User: How can a small helical binder grip a site where exposed hydrophobic strands lie among polar, charged loops? The target is a pyridoxamine 5'-phosphate oxidase family protein from Flexivirga, possibly just one domain of it.

Target: MSDLSEATAKALAKSKVAWLVLPDEQTVPVWYAAATDAALIVGGPGEQSVPELPPAIRVILRDKDTRAAVGPVDAWPVRLQPGTEPWEDAATALLAARQNNPPGGLREHWAAECTLWSIDLTGPHETDDEAQTVSS

Starting binder: NKKIKKIIKKAKRLLKRFFKALKENKDKDENYILNKLFQVMASILFPVTDPKEYDEIVKKLKKIVKDFLKEYGIDYKFIIDELDKILQ

Folding the sequences together gives this model.
């Protein structure tokens, strides 16, 4: 189940490349493994160069069939912590999506030296609970 | 197409600079080369939204990379195969 638009969900699921658009207008191209509502990426030594991501960015996806740009759409990067279930699941997805024969020890390298991100495409789920007009 | 030729001219300049720098920095492994090359090529493709132009530019970029890899004596088959998988 996806809350994303049909075009966004299709592009996310079928493509392997996205462009992260930072608030200062810098663009960072990344390859990713698709999750239901997120793009999973790894960055760091020996991997693609990904800067520290702010809490909110935008993402441009590409329709694989037509090559048309999809977005920019809002996205919320989450740094995943090694040793947690979300990190392990992301690492498994990233290893499966990697198109070369990866060297042994890559998961260990990612845990020790790299950062895995979940680039969430659905907004924070606390918005309804955060009707802040109550307190402010 | 003048738009495509302009993009390709810029791409050749950026890729030449990249491969020149790579040759001067020994001890870079092939994963590092692949990831950096991917990001250079994808940054060139970022402004291209027309599907026909995208496909034409991708084809030309792969040839340019192949020619530079050969010129600088880098094992290009492995690298080109991986780029095909990612940029498809």
């Amino acid at each position: 189940m996806s809350d994303l638009s049909e075009a966004t969900a299709k592009a996310l699921a079928k493509s392997k490349v996205a462009w992260l658009v930072l608030p200062d207008e810098q663009t960072v191209p990344v390859w990713y493994a698709a999750a239901t509502d997120a793009a999973l990426i790894v960055g760091g030594p020996g991997e693609q160069s990904v800067p520290e991501l702010p809490p909110a960015i935008r993402v441009i996806l590409r329709d694989k069939d037509t090559r048309a740009a999809v977005g920019p759409v809002d996205a919320w990067p989450v740094r995943l912590q090694p040793g947690t279930e979300p990190w392990e699941d992301a690492a498994t997805a990233l290893l499966a999506a990697r198109q070369n024969n990866p060297p042994g020890g890559l998961r260990e390298h990612w845990a020790a030296e790299c950062t895995l991100w979940s680039i969430d495409l659905t907004g924070p789920h606390e918005t309804d609970d955060e009707a802040q007009t109550v307190s402010s | 197409n003048k738009k495509i030729k302009k993009i390709i001219k810029k791409a050749k300049r950026l890729l030449k600079r990249f491969f020149k720098a790579l040759k001067e920095n020994k001890d870079k492994d092939e994963n590092y080369i692949l990831n950096k090359l991917f990001q250079v090529m994808a940054s060139i493709l970022f402004p291209v939204t027309d599907p026909k132009e995208y496909d034409e530019i991708v084809k030309k970029l792969k040839k340019i990379v192949k020619d530079f890899l050969k010129e600088y004596g880098i094992d290009y088959k492995f690298i080109i195969d991986e780029l095909d998988k990612i940029l498809q």

Advisor: It has to cover greasy surface while giving buried polar groups partners to replace water. All structures and binding outcomes here are calculated, with none measured.

User: The first candidate is Y32D+I86E. Binder Tyr32, on helix 2, grazes target Gly46, while Ile86, on helix 4, grazes target Val17, Trp31 and Gln99.

Advisor: Computed binding goes down, and no reliable pose emerges. Putting a carboxylate beside hydrophobic residues may be costly, but either replacement could be responsible.

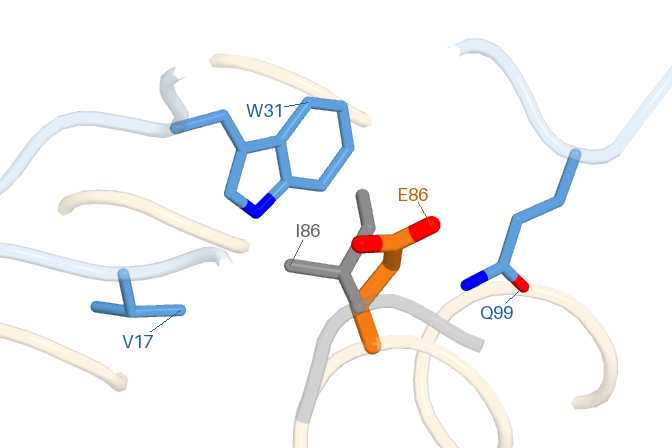
I86E near target Val17, Trp31 and Gln99, with the old side chain gray, the new one orange and the target blue. The close-ups each come from a single predicted structure, whose polar contacts are dashed; a bond that most other predictions lack is treated as absent in the text.

User: What about Y54W? Binder Tyr54, on helix 3, rests against target Arg62 and Arg67.

Advisor: This is expected to enhance affinity greatly, and it becomes the working design. Tryptophan keeps both arginines and also reaches target Trp19. Its larger ring probably links the hydrophobic strand surface to the arginines, whose flat, charged ends suit aromatic partners.

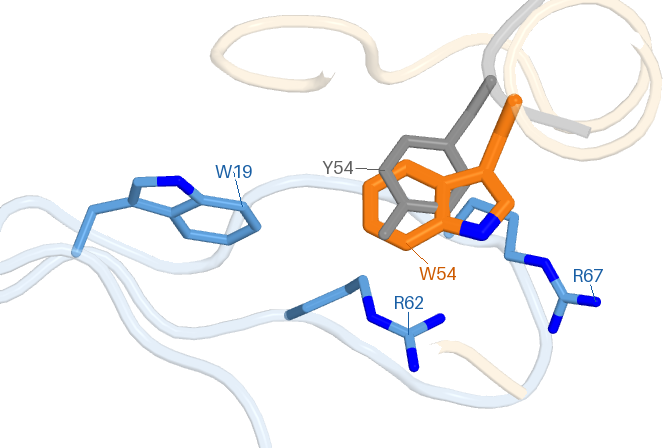
Y54W with target Trp19, Arg62 and Arg67.

User: And N31S+T49D? Binder Asn31, on helix 2, hydrogen-bonds to target Glu47, Arg98 and the Gly46 backbone. The binder's loop residue Thr49 touches target Ala68.

Advisor: The pair is predicted to be very damaging. Ser31 bonds to target Arg98 and Asn100 but gives up Gly46 and Glu47, and Asp49 finds no lasting partner. Serine may be too short to bridge the two loops, though both changes could contribute.

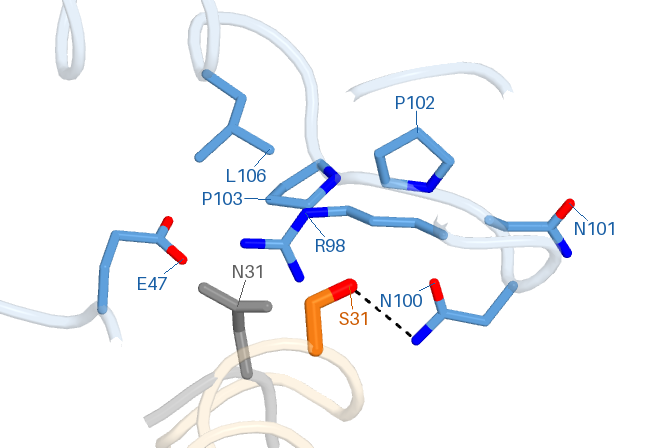
N31S with target Glu47, Arg98, Asn100 and their neighbors.

User: How does K85H+I86Y fare on helix 4? Binder Lys85 packs against and hydrogen-bonds to target Gln99, and Ile86 now leans on target Trp31.

Advisor: Computed binding goes up, so both replacements enter the working design. His85 retains Gln99, touches target Lys16 and bonds to the target's Ala97 backbone. Tyr86 covers target Lys16 and Trp31 and bonds to Arg98, which also gains a salt bridge with binder Glu82. Rings with polar groups seem to suit this mixed surface, though the credit can't be divided.

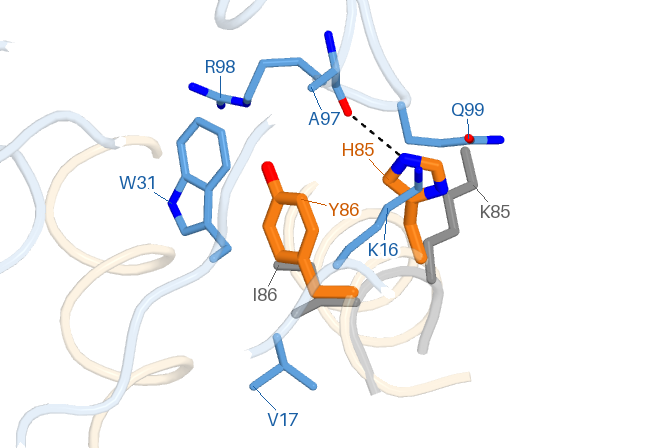
K85H+I86Y with target Lys16, Trp31, Ala97, Arg98 and Gln99.

User: Binder Leu34, on helix 2, only brushes target Arg98. What does L34F do?

Advisor: It is predicted to be tolerated, with no real gain, and isn't kept. Phenylalanine packs against target Trp31 and Arg98, but binder Glu82 loses its packing on that arginine and Tyr86 its hydrogen bond to it. The changes may cancel.

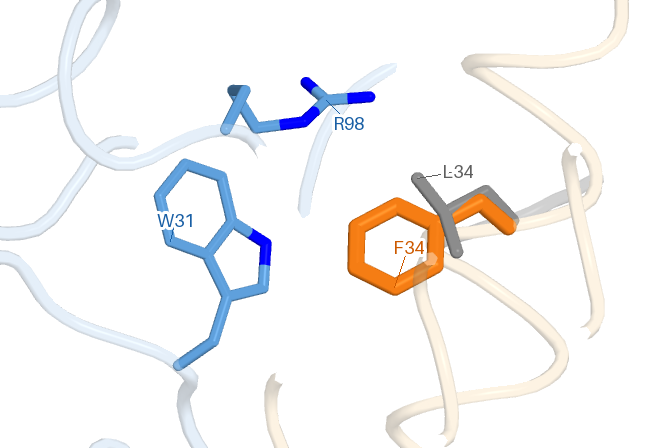
L34F beside target Trp31 and Arg98.

User: Consider F38W+D81G. Binder Phe38, on helix 2, sits on target Val17, Val30 and Trp31. Asp81, on helix 4, lightly touches target Gln99 and Asn100.

Advisor: Computed binding goes down sharply. Both positions keep their neighbors, yet binder Trp54 loses target Trp19. The bulkier ring may shift the binder, or glycine may loosen its helix.

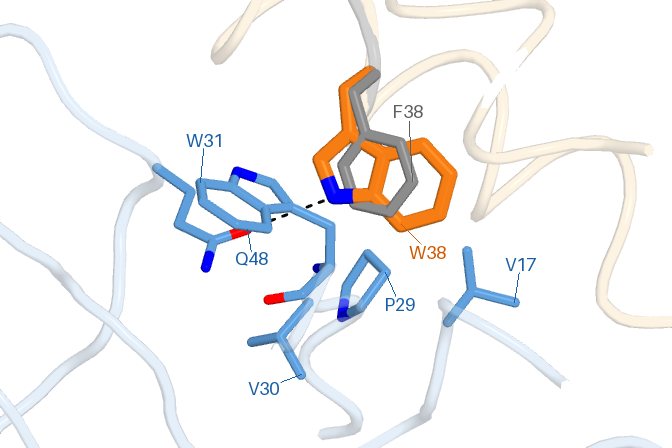
F38W over target Val17, Val30 and Trp31.

User: What of Q39N+Y86P? Binder Gln39, on helix 2, packs along target Pro29, Gln48 and Ser49, bonding to the Pro29 and Ser49 backbones. Tyr86 contacts target Lys16, Trp31 and Arg98.

Advisor: This is expected to hurt badly, and the binder has no dependable placement. Asparagine may fall short of those backbones, while proline removes a ring and tends to disrupt helices.

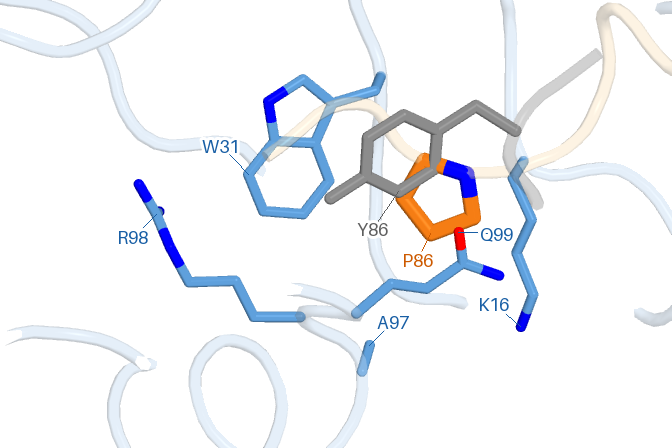
Y86P near target Lys16, Trp31 and Arg98.

User: Binder Leu87, at the end of helix 4, packs against target Val17. What happens with L87R?

Advisor: It is expected to reduce affinity severely, with no trustworthy pose. A positive charge probably fits poorly against valine and close to target Arg62.

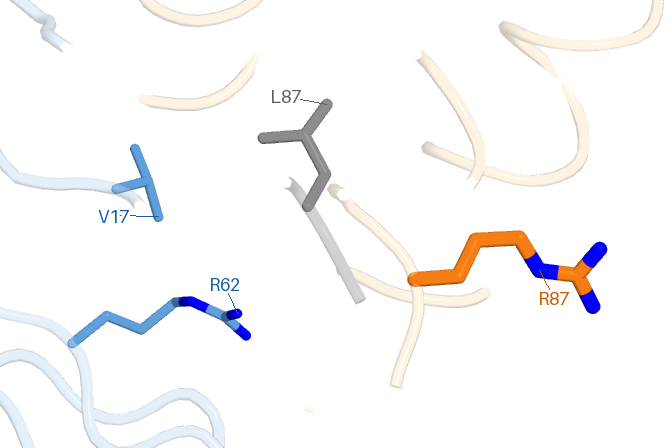
L87R overlaid on the working design's pose, with target Val17 and Arg62.

User: How about F46L+E82T? Binder Phe46, on helix 2, covers target Trp19, Thr27 and Ile60. Glu82, on helix 4, forms a salt bridge with target Arg98 and bonds to the Gln99 and Asn100 backbones.

Advisor: Together they are predicted to be damaging. Leu46 loses target Ile60, and Thr82 merely packs against target Gln99. The missing polar network is a plausible cause, since threonine is short and uncharged, but that replacement isn't isolated.

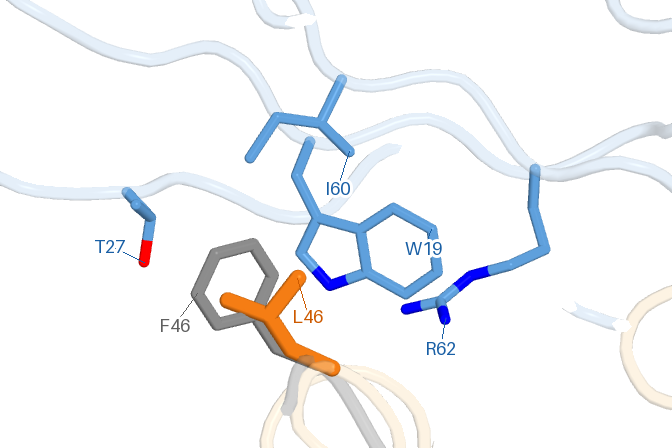
F46L with target Trp19, Thr27, Ile60 and Arg62.

User: And N31D+L87I? Binder Asn31 bonds to target Gly46, Glu47 and Arg98, while Leu87 rests on target Val17.

Advisor: Computed binding goes down steeply, and both new residues make only glancing contact. Aspartate lacks asparagine's side-chain hydrogen-bond donor and may repel target Glu47. Isoleucine's different branching may also fit Val17 less well.

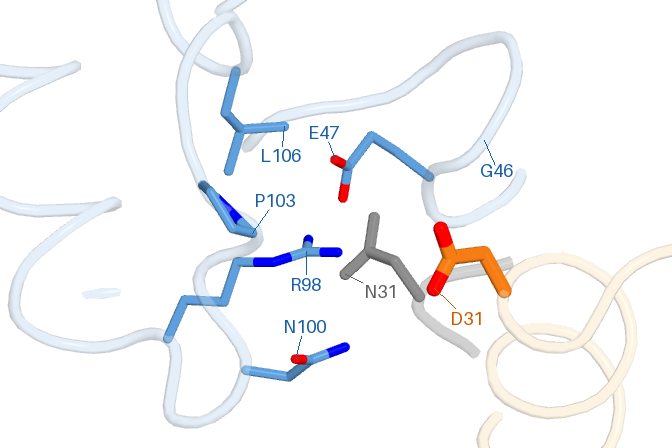
N31D with target Gly46, Glu47 and Arg98.

User: What about Y32F+H85Y? Binder Tyr32 packs on target Gly46. His85 touches target Lys16 and Gln99, bonding to Gln99 and the Ala97 backbone.

Advisor: These are expected neither to help nor to hurt, and aren't adopted. Phe32 still covers target Gly46, so the hydroxyl looks dispensable. Tyr85 keeps the packing without the hydrogen bonds.

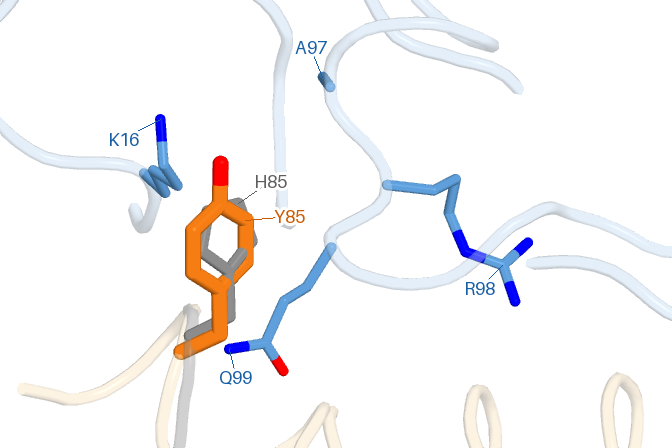
H85Y with target Lys16, Ala97, Arg98 and Gln99.

User: And H85Y alone, replacing that same histidine against target Lys16, Ala97 and Gln99?

Advisor: Computed binding holds level, so histidine stays. Tyrosine again packs without those bonds, suggesting that a ring against target Lys16 and Gln99 can suffice.

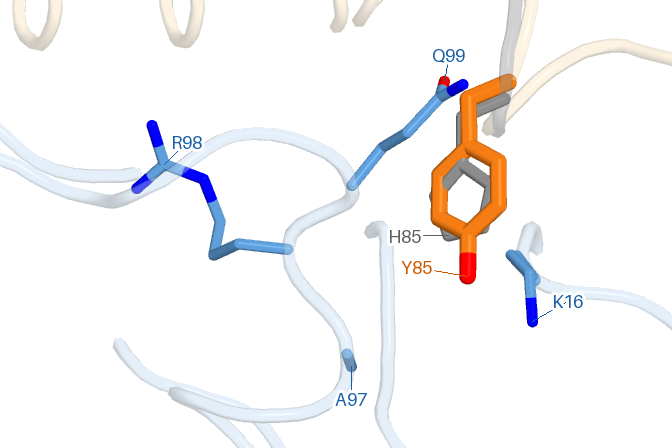
H85Y alone, near target Lys16, Ala97 and Gln99.

User: Take D55S+L87E. Binder Asp55, on helix 3, forms a salt bridge with target Arg67, and Leu87 contacts target Val17.

Advisor: This is predicted to be highly damaging, and no convincing pose remains. Serine can't form the salt bridge, but the arginine result at binder position 87 suggests that charge beside target Val17 could be trouble enough.

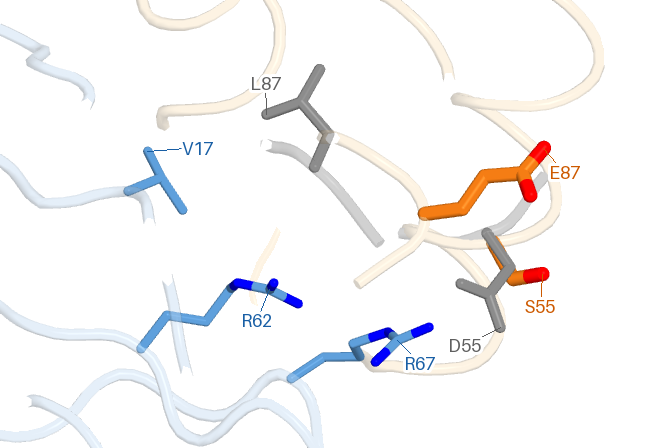
D55S+L87E overlaid on the working design's pose, with target Val17, Arg62 and Arg67.

User: What does Q88R do? The binder's terminal Gln88 touches target Lys64 and bonds through its backbone to target Arg62.

Advisor: It is expected to leave affinity about unchanged and isn't retained. Arg88 bonds to target Lys64 and Arg67 through its backbone, which may explain why the new side chain matters little.

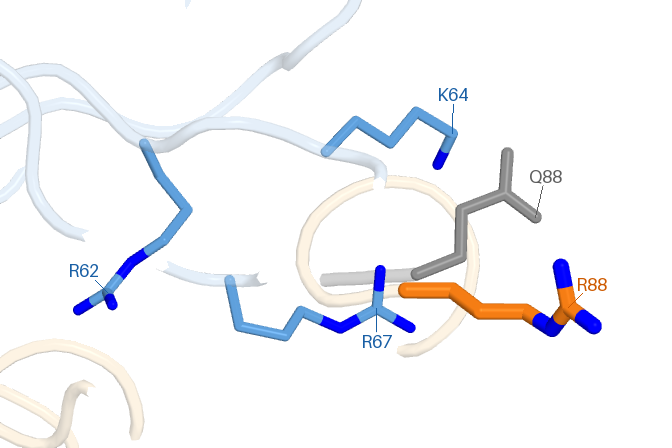
Q88R near target Arg62, Lys64 and Arg67.

User: Binder Trp54 lies against target Trp19, Arg62 and Arg67. How does W54D compare?

Advisor: It is expected to reduce affinity. Aspartate forms salt bridges with both arginines but abandons Trp19. Exposed charge pairs compete with water, and apparently don't repay the loss of a broad aromatic surface.

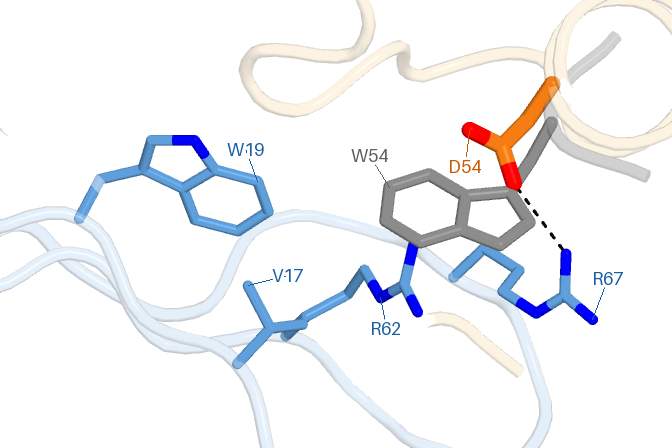
W54D with target Val17, Trp19, Arg62 and Arg67.

User: What about P51K+Q88S? Binder Pro51, on helix 3, packs against target Thr66 and Arg67, while Gln88 contacts target Arg62 and Lys64.

Advisor: The pair is predicted to be advantageous and joins the working design. Lys51 packs on target Asp65 and Thr66, with a backbone-to-backbone hydrogen bond to Thr66. Ser88 bonds through its backbone to target Lys64 and Arg67. Binder Trp54 trades target Arg62 for Val17, and binder Asp55 loses its salt bridge. Replacing proline frees a backbone NH, which may help, though neither replacement is tested alone.

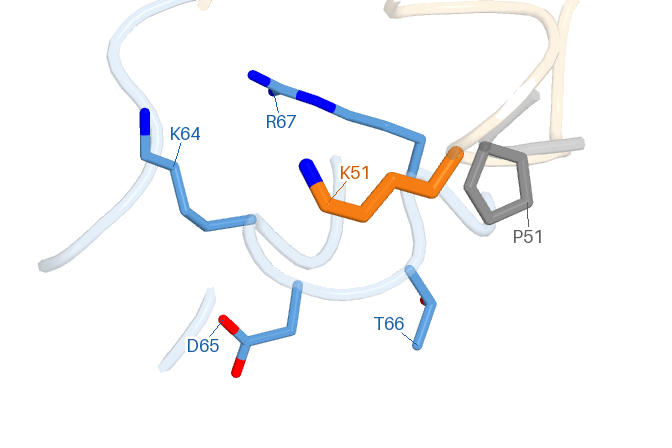
P51K with target Lys64, Asp65, Thr66 and Arg67.

User: And N35I+H85S? Binder Asn35, on helix 2, bonds to target Trp31 and Glu47 and packs along Glu47 and Gln48. His85 contacts target Lys16, Ala97 and Gln99.

Advisor: They are expected to hurt considerably. Ile35 packs there but makes no hydrogen bonds, possibly leaving polar groups unpaired. Ser85 bonds to target Lys16 and Gln99 but lacks the packing that histidine and tyrosine share. Either loss could matter.

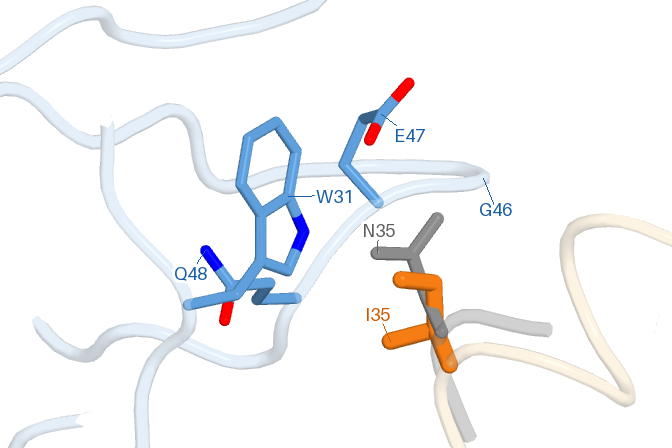
N35I with target Trp31, Glu47 and Gln48.

User: Binder Glu24, on helix 1, has no regular contact with the target. What does E24K do?

Advisor: Computed binding stays much the same, and the replacement is left out. Lysine finds no steady partner either, so the charge reversal is probably too remote to matter.

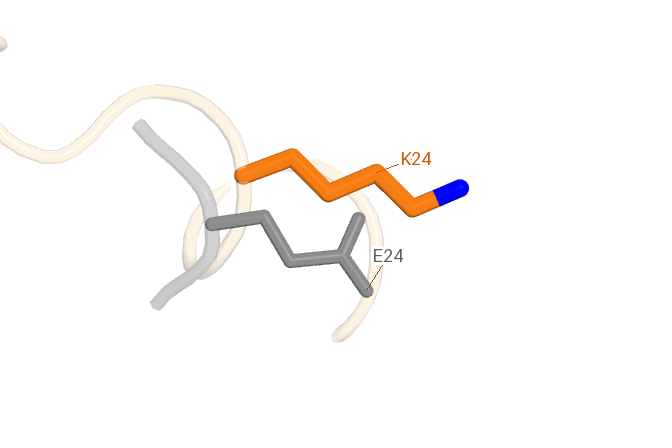
E24K, with no target residue near enough to draw.

User: How does F46L+P47Y fare? Binder Phe46 covers target Trp19, Thr27 and Ile60, with a backbone bond to Arg62. The binder's loop residue Pro47 skims that arginine.

Advisor: This is predicted to be tolerated, without improving the working design. Leu46 loses only target Ile60, and Tyr47 hardly reaches Arg62. Leucine seems adequate here, which points toward E82T in the earlier pair, although the backgrounds differ.

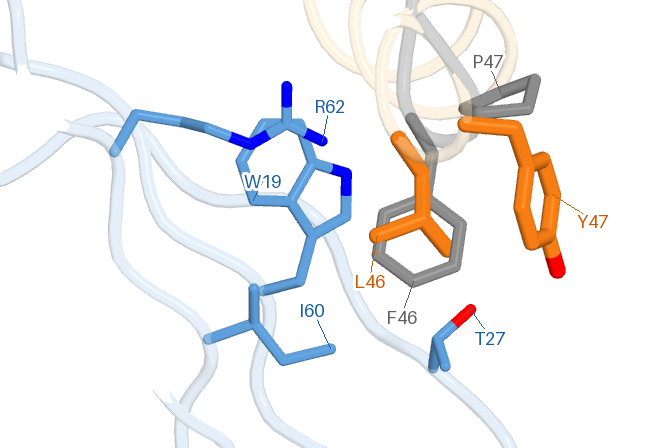
F46L+P47Y with target Trp19, Thr27, Ile60 and Arg62.

User: Which design is best overall?

Advisor: The one carrying P51K+Y54W+K85H+I86Y+Q88S. Its computed binding goes up greatly from the start, and its interface is modelled with confidence.

Final binder: NKKIKKIIKKAKRLLKRFFKALKENKDKDENYILNKLFQVMASILFPVTDKKEWDEIVKKLKKIVKDFLKEYGIDYKFIIDELDHYLS

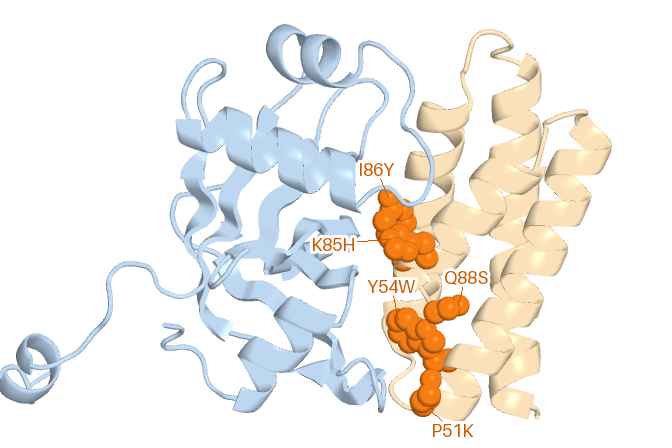
The final complex, with the target pale blue, the binder pale orange and the side chains that differ from the start as orange spheres.

User: What does this target want from a binder?

Advisor: The predictions favor hydrophobic cover for the target's strands. The clearest evidence is for tryptophan at binder position 54, against target Trp19 and Arg67, and for Leu87 against target Val17. Binder Phe38 and Tyr86 cover target Trp31, while phenylalanine or leucine at binder position 46 covers Trp19.

Around that core, they favor well-matched polar groups, though this evidence comes from paired replacements. On the binder, that means amides at 31, 35 and 39 facing the target's Gly46 to Ser49 loop, Glu82 against target Arg98, histidine or tyrosine at 85 against target Lys16 and Gln99, and Lys51, paired with Ser88, along the target's Lys64 to Arg67 stretch.

They disfavor charge at binder position 87 and trading the ring at 54 for salt bridges. Less certainly, they warn against shortening the polar anchors, putting acids at 31 or 86, enlarging Phe38, and placing glycine or proline in helix 4.